# Tuning a minibinder against GrdX

Target, the GrdX protein from Halanaerobium: MNNKVIVTNNPLIKKKYKDLKIIFVEDLSDVYKKCRDMVHKNWALISHPLAGSVKPAQNPYRSIVLVSGEKFDYYSLETIENAIAKLAQFSHNHKKREYSNKIKKDYQVIDLTLIDSALKN

Starting minibinder: SLFEELFSKLSEEEQFELLKKNLKDFIEQFEEMQKAVKRLVKSGFIEDDKETLKEVYSEFIESKDFQLVQKIKKLLN

Modelled complex:
Amino acid sequence: MNNKVIVTNNPLIKKKYKDLKIIFVEDLSDVYKKCRDMVHKNWALISHPLAGSVKPAQNPYRSIVLVSGEKFDYYSLETIENAIAKLAQFSHNHKKREYSNKIKKDYQVIDLTLIDSALKN
Amino acid sequence: SLFEELFSKLSEEEQFELLKKNLKDFIEQFEEMQKAVKRLVKSGFIEDDKETLKEVYSEFIESKDFQLVQKIKKLLN
Repeated sequence: MNNKVIVTNNPLIKKKYKDLKIIFVEDLSDVYKKCRDMVHKNWALISHPLAGSVKPAQNPYRSIVLVSGEKFDYYSLETIENAIAKLAQFSHNHKKREYSNKIKKDYQVIDLTLIDSALKN
Repeated sequence: SLFEELFSKLSEEEQFELLKKNLKDFIEQFEEMQKAVKRLVKSGFIEDDKETLKEVYSEFIESKDFQLVQKIKKLLN
């Protein structure tokens, strides 16, 4: 029944969704790349990979929810490929910011809030 | 749009239930996101200007559109 997996670098996800399968990664770009690999294995995105970014890469936290399926979902592939391209473009053209723990927490909350919606039926 | 195309394939009962359920979720999630965004604006990490807030709203709307498309695809299959 529950075929959902969360790929994330956001520690608040591990705390809130202990009963779901979580693939935790440290690097933001690896969240997107892992999801792309899973889409090629017939997983479908059920949350938008850029949700809560404000601008690509400005929010250092990303969580993406996937569900296993029997067929390849081209919409998921198009969406994740566009997100990876935007992340690469934004990272190339923008300076990195240093974030205090308070600011990191606020970005984690934004990311979490948008994942909550994808997990409700 | 893809949403409109797929939505039109649902029965009237499915259309109503989808909209009713997701409107409630939309309102709740928008309120939670606003709280975090307001804290980031107060801290100076998100600019309190029309262009920046438009980007935030556009991302939220696109996210909901994507989620609805995926839900409808599941219902149709």

All structures and outcomes here are computed rather than measured, so real binding may differ.

## 1. Lys21Glu

Is Lys21Glu, in the binder's second helix, worth making?

Prediction: Probably, yes. A large gain in binding is expected.

Lys21 lies against the target's Asn121 and hydrogen-bonds to its backbone, whereas glutamate finds no steady partner. Nearby, however, binder Asp25 gains a salt bridge to target Lys120, and binder Phe26 meets target Ser117, while some contacts farther along the chain lapse. Swapping a positive charge for a negative one may help this stretch settle beside Lys120. This variant becomes the baseline, the design on which the next mutation is made.

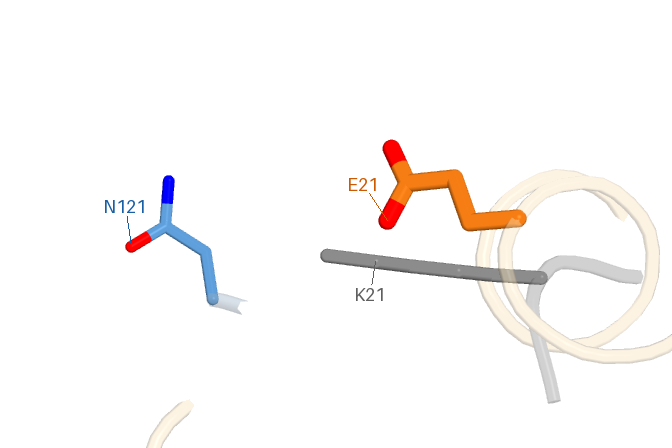
Lys21Glu near target Asn121, with the old side chain in gray, the new one in orange and the target in blue. Only one of the repeated predictions is pictured each time, with dashes for its possible hydrogen bonds; the discussion ignores those that don't recur across predictions.

## 2. Phe60Arg

Is binding preserved, improved or reduced after Phe60Arg, in the binder's third helix?

Prediction: Greatly reduced.

Phe60 rests against the target's Thr113 and Leu114. Arginine offers only a hydrogen bond to the Thr113 backbone, the binder shifts, and its Asp25 loses the salt bridge to target Lys120. A charged group is probably a poor cover for a nonpolar leucine. The baseline keeps Phe60.

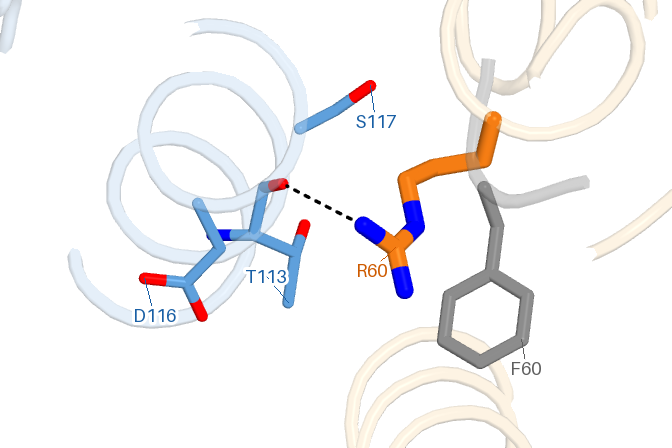
Phe60Arg with target Thr113, Asp116 and Ser117, the old binder laid onto the new pose.

## 3. Glu59Phe

Does Glu59Phe, in the third helix, give stronger binding than the baseline?

Prediction: No, modelled binding weakens sharply.

Glu59 forms a salt bridge with the target's Arg62 and touches its Ala51 and Leu114. With phenylalanine, the binder cannot be placed reliably on the target, so there are no new contacts to interpret. Losing the charge pair is a plausible cause, and the mutation is dropped.

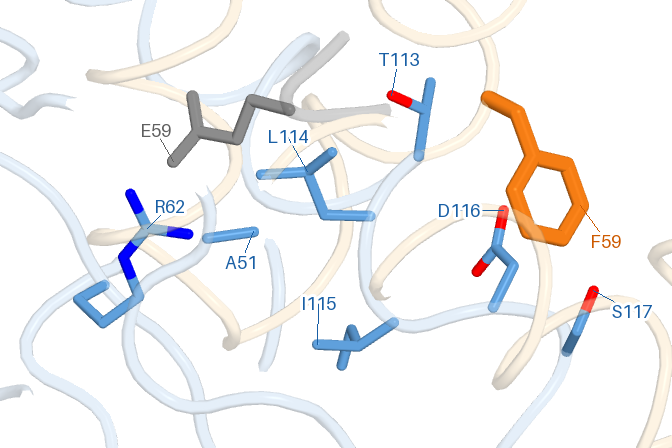
Glu59Phe laid onto the earlier design's pose, with target residues including Ala51, Arg62 and Leu114.

## 4. Asn22Glu

With Asn22Glu in the second helix, would you expect a stronger or weaker binder?

Prediction: Weaker.

Asn22 only grazes the target's Ser117, and glutamate holds no lasting contact. Binder Glu28 gains a salt bridge to target Lys120, but binder Phe26, Gln29 and Met33 lose their contacts with target Ser117, Asp116 and Thr113, respectively. The cost seems indirect, arising from how the helix sits. Asn22 stays.

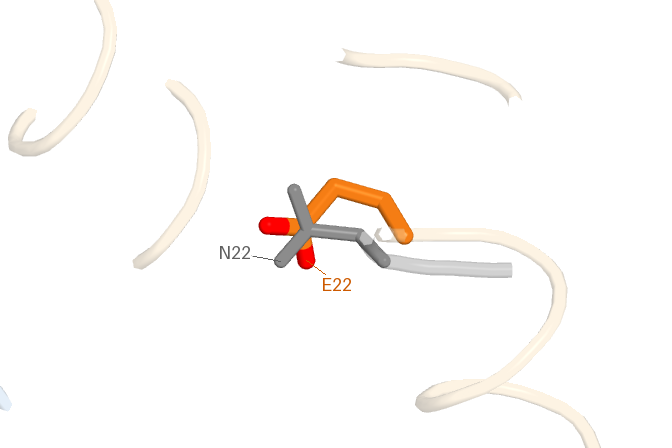
Asn22Glu with the old binder laid onto the new pose and no target residue close enough to draw.

## 5. Lys64Phe

True or false: Lys64Phe, in the third helix, would boost predicted affinity.

Prediction: False; computed affinity falls steeply.

Lys64 donates a hydrogen bond to the backbone of target Thr113. Phenylalanine cannot, and here its ring finds no stable resting place on the target. Binder Phe26, Gln29 and Met33 also lose contacts, suggesting that the disturbance reaches the second helix. The baseline is unchanged.

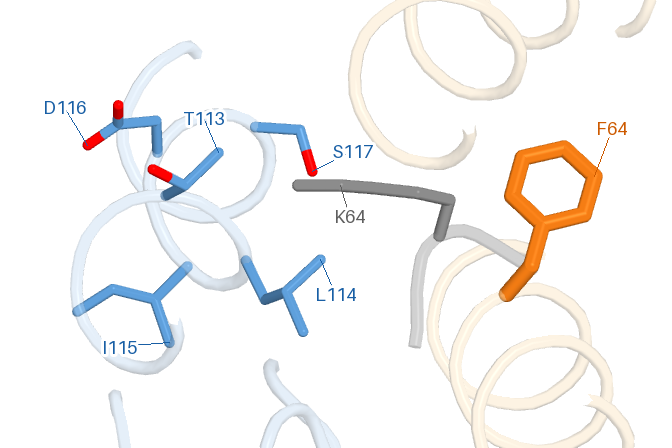
Lys64Phe beside the target stretch from Thr113 to Ser117.

## 6. Phe60His

Would Phe60His be a worthwhile change to the third helix?

Prediction: Probably not; binding is expected to fall.

Histidine keeps phenylalanine's contacts with target Thr113 and Leu114 and adds a hydrogen bond to the Thr113 backbone. Even so, the binder shifts and its Asp25 parts from target Lys120. The loss is milder than with arginine, perhaps because a polar ring still covers some of this patch. Phe60 is retained.

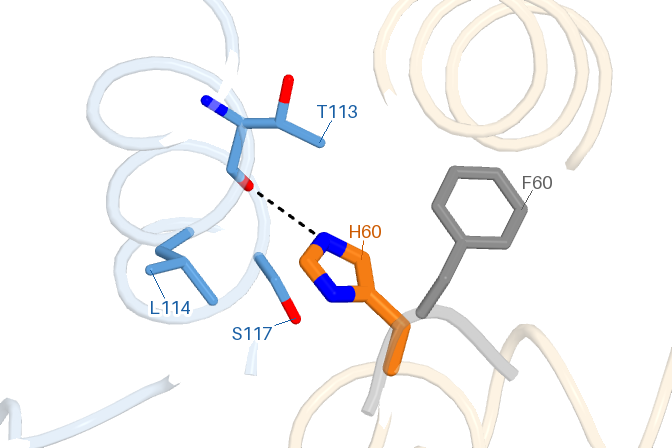
Phe60His with target Thr113, Leu114 and Ser117, the old binder laid onto the new pose.

## 7. Phe60Ala

Does Phe60Ala leave binding preserved, improved or reduced?

Prediction: Reduced, by a wide margin.

Alanine scarcely reaches target Leu114 and no longer meets Thr113. Binder Lys64 and Lys71 also lose hydrogen bonds to the target backbone. Taken with arginine and histidine, this suggests that the position needs both bulk and nonpolar character, so phenylalanine remains.

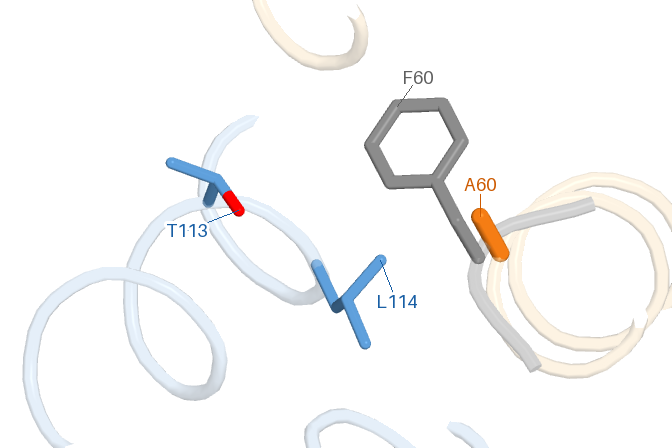
Phe60Ala beside target Thr113 and Leu114.

## 8. Ala36Leu

Does Ala36Leu, in the second helix, strengthen binding over the baseline?

Prediction: No, binding is expected to weaken.

Ala36 fits against the target's Asp106, Val109 and Ile110. Leucine keeps the two nonpolar partners but loses Asp106, and binder Asp25, Phe26 and Gln29 give up contacts while the third helix gains some. The larger side chain may wedge apart helices that alanine lets sit close together. Ala36 stays.

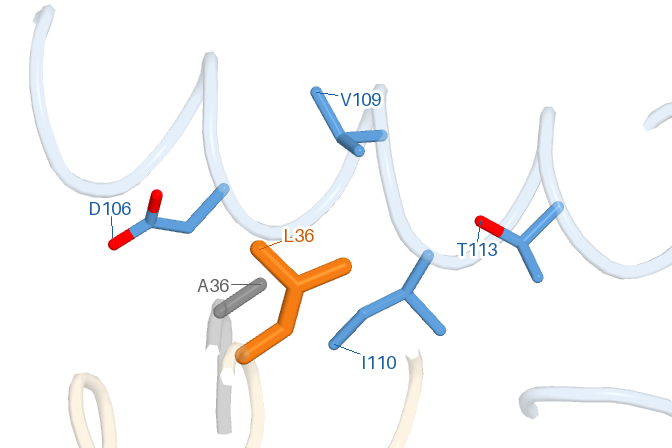
Ala36Leu with target Asp106, Val109, Ile110 and Thr113.

## 9. Glu59Ser

Is Glu59Ser worth adopting in the binder?

Prediction: Probably not; a large drop in binding is expected.

Serine hydrogen-bonds to the backbone of target Leu50, but gives up glutamate's salt bridge to target Arg62 and its contacts with Ala51 and Leu114. Since a small polar residue and a large aromatic one both fare badly, glutamate's charge and reach are the likely requirements. The variant is set aside.

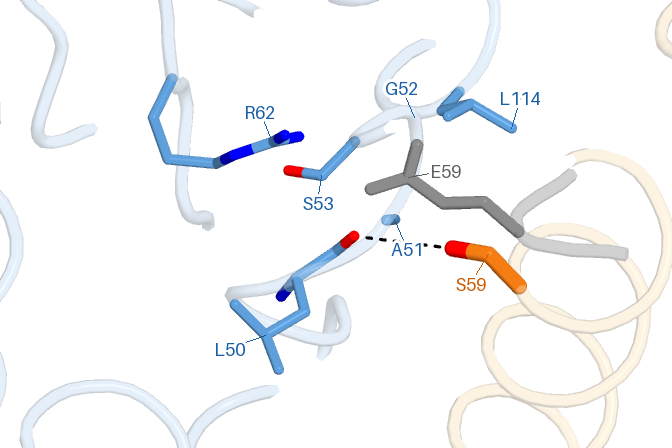
Glu59Ser with target residues including Leu50, Ala51, Arg62 and Leu114.

## 10. Leu40Val

True or false: Leu40Val, in the second helix, would raise predicted affinity.

Prediction: False; modelled affinity is far lower.

Leu40 reaches the target's Ile103, Asp106 and Tyr107. Valine, one carbon shorter, misses Ile103, and binder Phe26 and Gln29 lose contacts as well. Nonpolar character alone appears insufficient without leucine's length, and valine's lower preference for helices may add to the cost. The baseline keeps Leu40.

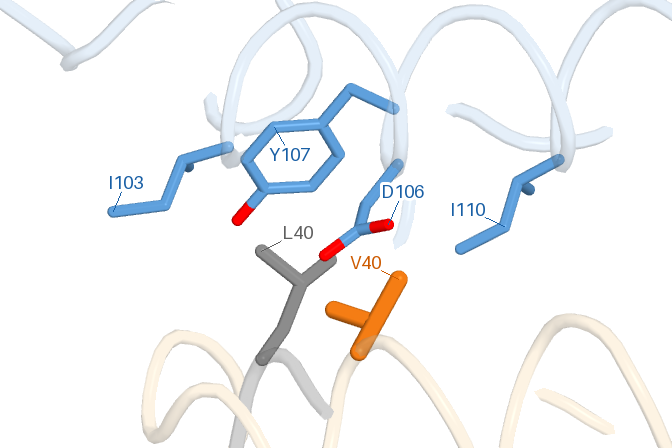
Leu40Val with target Ile103, Asp106, Tyr107 and Ile110.

## 11. Gln67Ile

Is it worth introducing Gln67Ile in the third helix?

Prediction: Probably, yes. Binding is expected to improve.

Gln67 touches the target's Ser47, Ser117 and Ala118 and hydrogen-bonds to the target backbone at Leu114 and Ala118. Isoleucine forfeits those bonds yet stays against Ser117 and Ala118, while binder Lys64 gains a hydrogen bond to Ser117. Burying an amide means stripping away its water, so a nonpolar side chain may be the better bargain here. Gln67Ile joins Lys21Glu in the baseline.

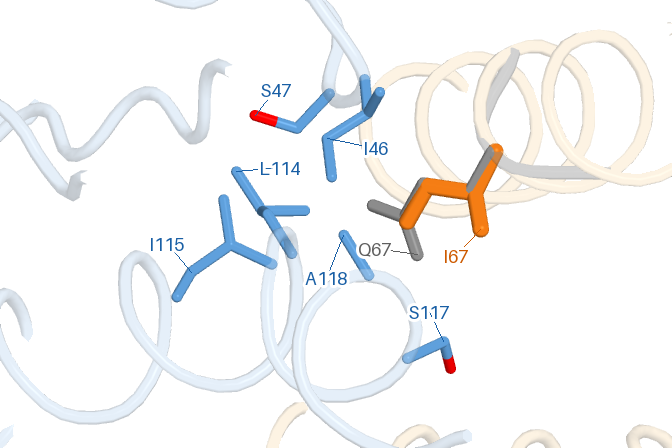
Gln67Ile with target residues including Ser47, Leu114, Ser117 and Ala118.

## 12. Ser63Tyr

Following Ser63Tyr in the third helix, is binding preserved, improved or reduced?

Prediction: Markedly reduced.

Ser63 sits against target Leu114 and hydrogen-bonds to its backbone. Tyrosine extends instead to the target's His48, Leu50 and Ala51, and binder Glu59 loses contact with target Ala51 and Leu114. The ring probably crowds a spot where the two proteins approach closely. Ser63 is kept.

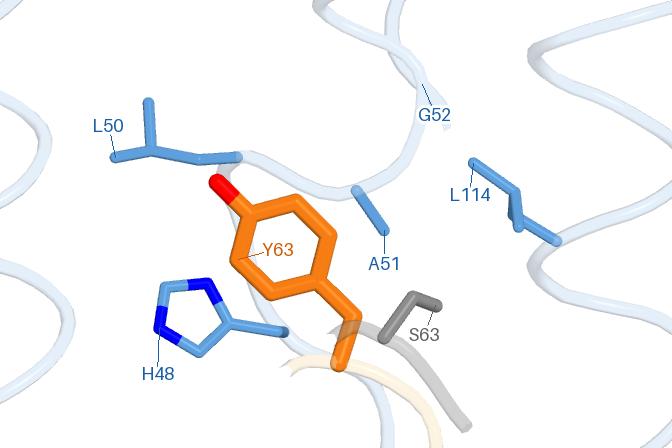
Ser63Tyr with target His48, Leu50, Ala51, Gly52 and Leu114.

## 13. Phe66Thr

Does Phe66Thr, in the third helix, bring stronger binding than the baseline?

Prediction: No; expected binding is about the same.

Phe66 spreads across the target's Leu45, Ile46, Ser47, His48 and Tyr75, whereas threonine merely brushes Ile46 and Ser47. The contacts do not explain why this costs so little, a reminder that a well-connected residue can still be replaceable. With no gain, the baseline retains Phe66.

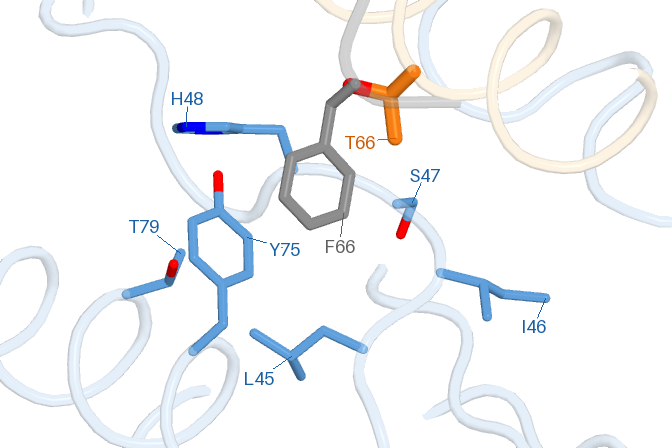
Phe66Thr with target Leu45 through His48, Tyr75 and Thr79.

## 14. Lys64Phe

If Lys64Phe is made on the baseline that now carries Ile67, is the binder stronger or weaker?

Prediction: Neither; modelled binding is comparable.

Lysine's hydrogen bonds to target Ser117 and the Thr113 backbone disappear, but this time the ring settles against target Leu114. Binder Gln29 also moves from target Asp116 to Leu114. These contacts may offset the loss, unlike in variant 5, so a mutation's effect can depend on its neighbours. Lys64 stays.

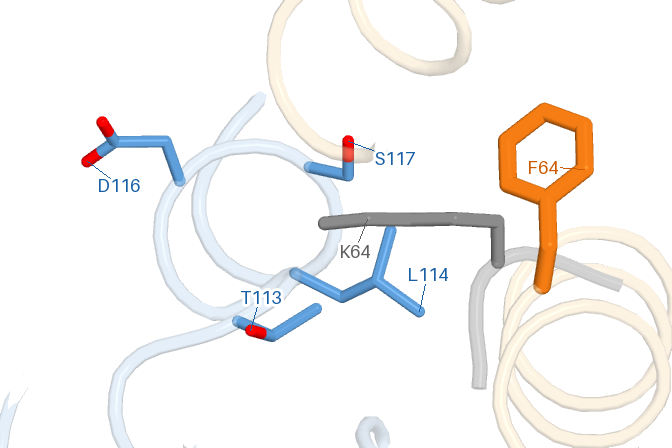
Lys64Phe with target Thr113, Leu114, Asp116 and Ser117.

## 15. Ile67Ser

True or false: Ile67Ser would increase the binder's predicted affinity.

Prediction: False; computed affinity goes down.

Serine hydrogen-bonds to both the side chain and backbone of target Ser117, but loses isoleucine's contact with target Ala118. Glutamine and serine both form hydrogen bonds here and both trail isoleucine, which suggests that nonpolar fit matters more. Ile67 remains in the baseline.

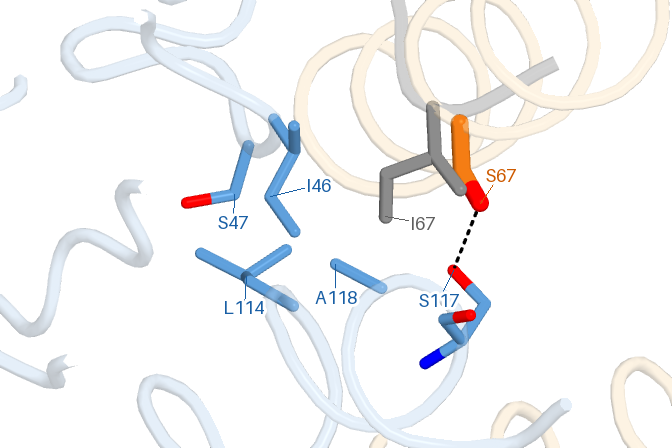
Ile67Ser with target residues including Ser47, Ser117 and Ala118.

## 16. Met33Phe

Is Met33Phe, in the second helix, a change worth making?

Prediction: Probably, yes. A gain in binding is expected.

Met33 lies against the target's Ile110 and Thr113. Phenylalanine keeps both and also reaches Leu114, plausibly covering this face of the target helix more fully with its broad, rigid ring. Binder Val56 gains contact with target Pro56, although binder Ser63 loses its hydrogen bond to the Leu114 backbone. The mutation is carried forward.

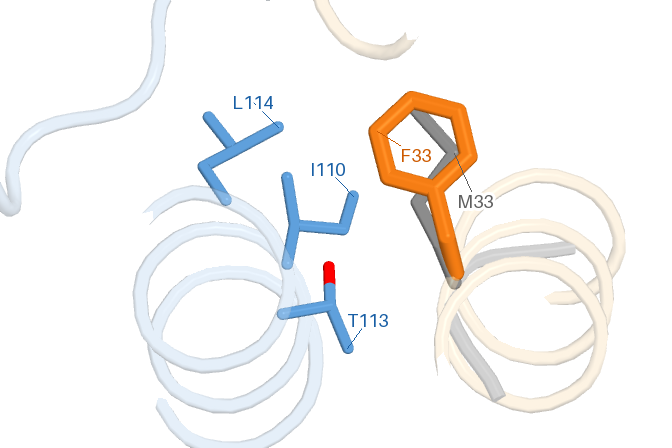
Met33Phe with target Ile110, Thr113 and Leu114.

## 17. Glu59Leu

Is binding preserved, improved or reduced by Glu59Leu?

Prediction: Sharply reduced.

Leucine only skims target Gly52, abandoning glutamate's contacts with target Ala51 and Leu114 and the salt bridge to Arg62. Leucine is close to glutamate in size, which strengthens the inference that the negative charge matters. The baseline keeps Glu59.

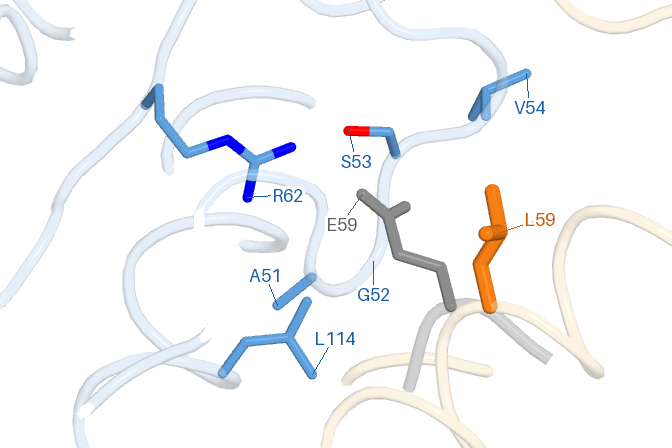
Glu59Leu with target residues including Ala51, Gly52, Arg62 and Leu114.

## 18. Glu55Tyr

Does Glu55Tyr, in the third helix, produce stronger binding than the baseline?

Prediction: No, modelled binding is much weaker.

Glu55 leans on the target's Pro56, while tyrosine turns to the target's Val54 and Lys55. Binder Thr52 and Val56 lose touch with that proline too, so the bulky ring may unseat this end of the helix. The mutation is not kept.

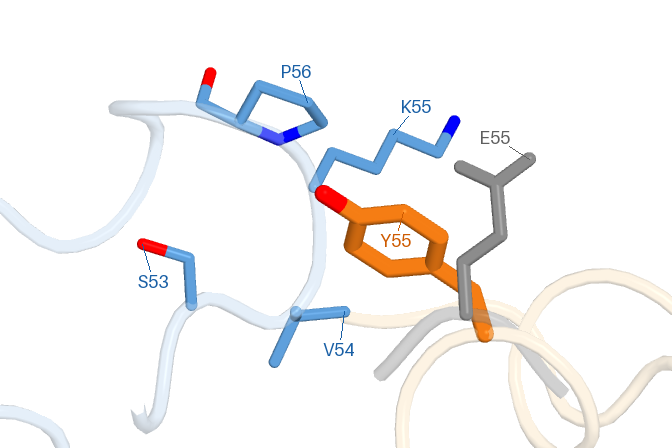
Glu55Tyr with target Ser53, Val54, Lys55 and Pro56.

## What GrdX wants from a binder

The best design is variant 16, which combines Lys21Glu, Met33Phe and Gln67Ile. It is predicted to bind far better than the starting design, with a confidently modelled interface.

Final sequence: SLFEELFSKLSEEEQFELLKENLKDFIEQFEEFQKAVKRLVKSGFIEDDKETLKEVYSEFIESKDFILVQKIKKLLN

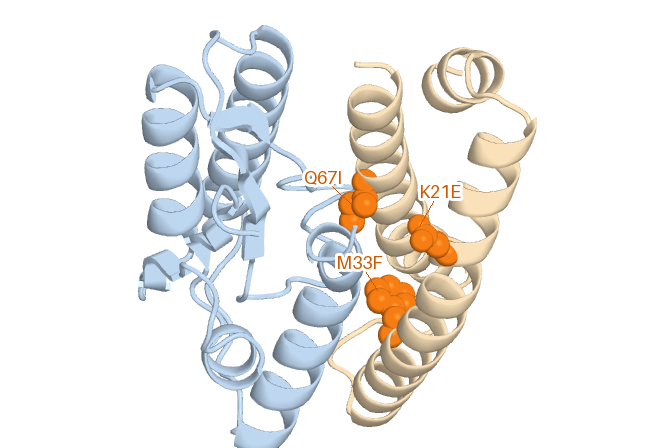
The final complex, with the target in pale blue, the binder in pale orange and the side chains changed by Lys21Glu, Met33Phe and Gln67Ile as orange spheres.

The predictions favor nonpolar cover along the target's helical stretch from Ile103 to Ala118. On the binder, that means phenylalanines at 33 and 60 against target Leu114, a leucine at 40 long enough to reach target Ile103, and isoleucine at 67 beside target Ser117 and Ala118. Small residues are preferred where the chains appear to sit close, as with binder Ala36 and Ser63.

They also favor well-placed charges. Binder Glu59 pairs with target Arg62, and every replacement tried is costly. Glutamate is preferred to lysine at binder position 21, possibly because it helps binder Asp25 pair with target Lys120. Binder Glu55 is worth keeping beside target Pro56, and binder Lys64 is the safer choice near the target's Thr113 backbone, though its value depends on context. Binder position 66 tolerates threonine.

The changes they disfavor are added bulk at binder positions 36, 55 and 63, shorter side chains at 40 and 60, loss of the charge at 59, and trading nonpolar contact for hydrogen bonds at 60 or 67.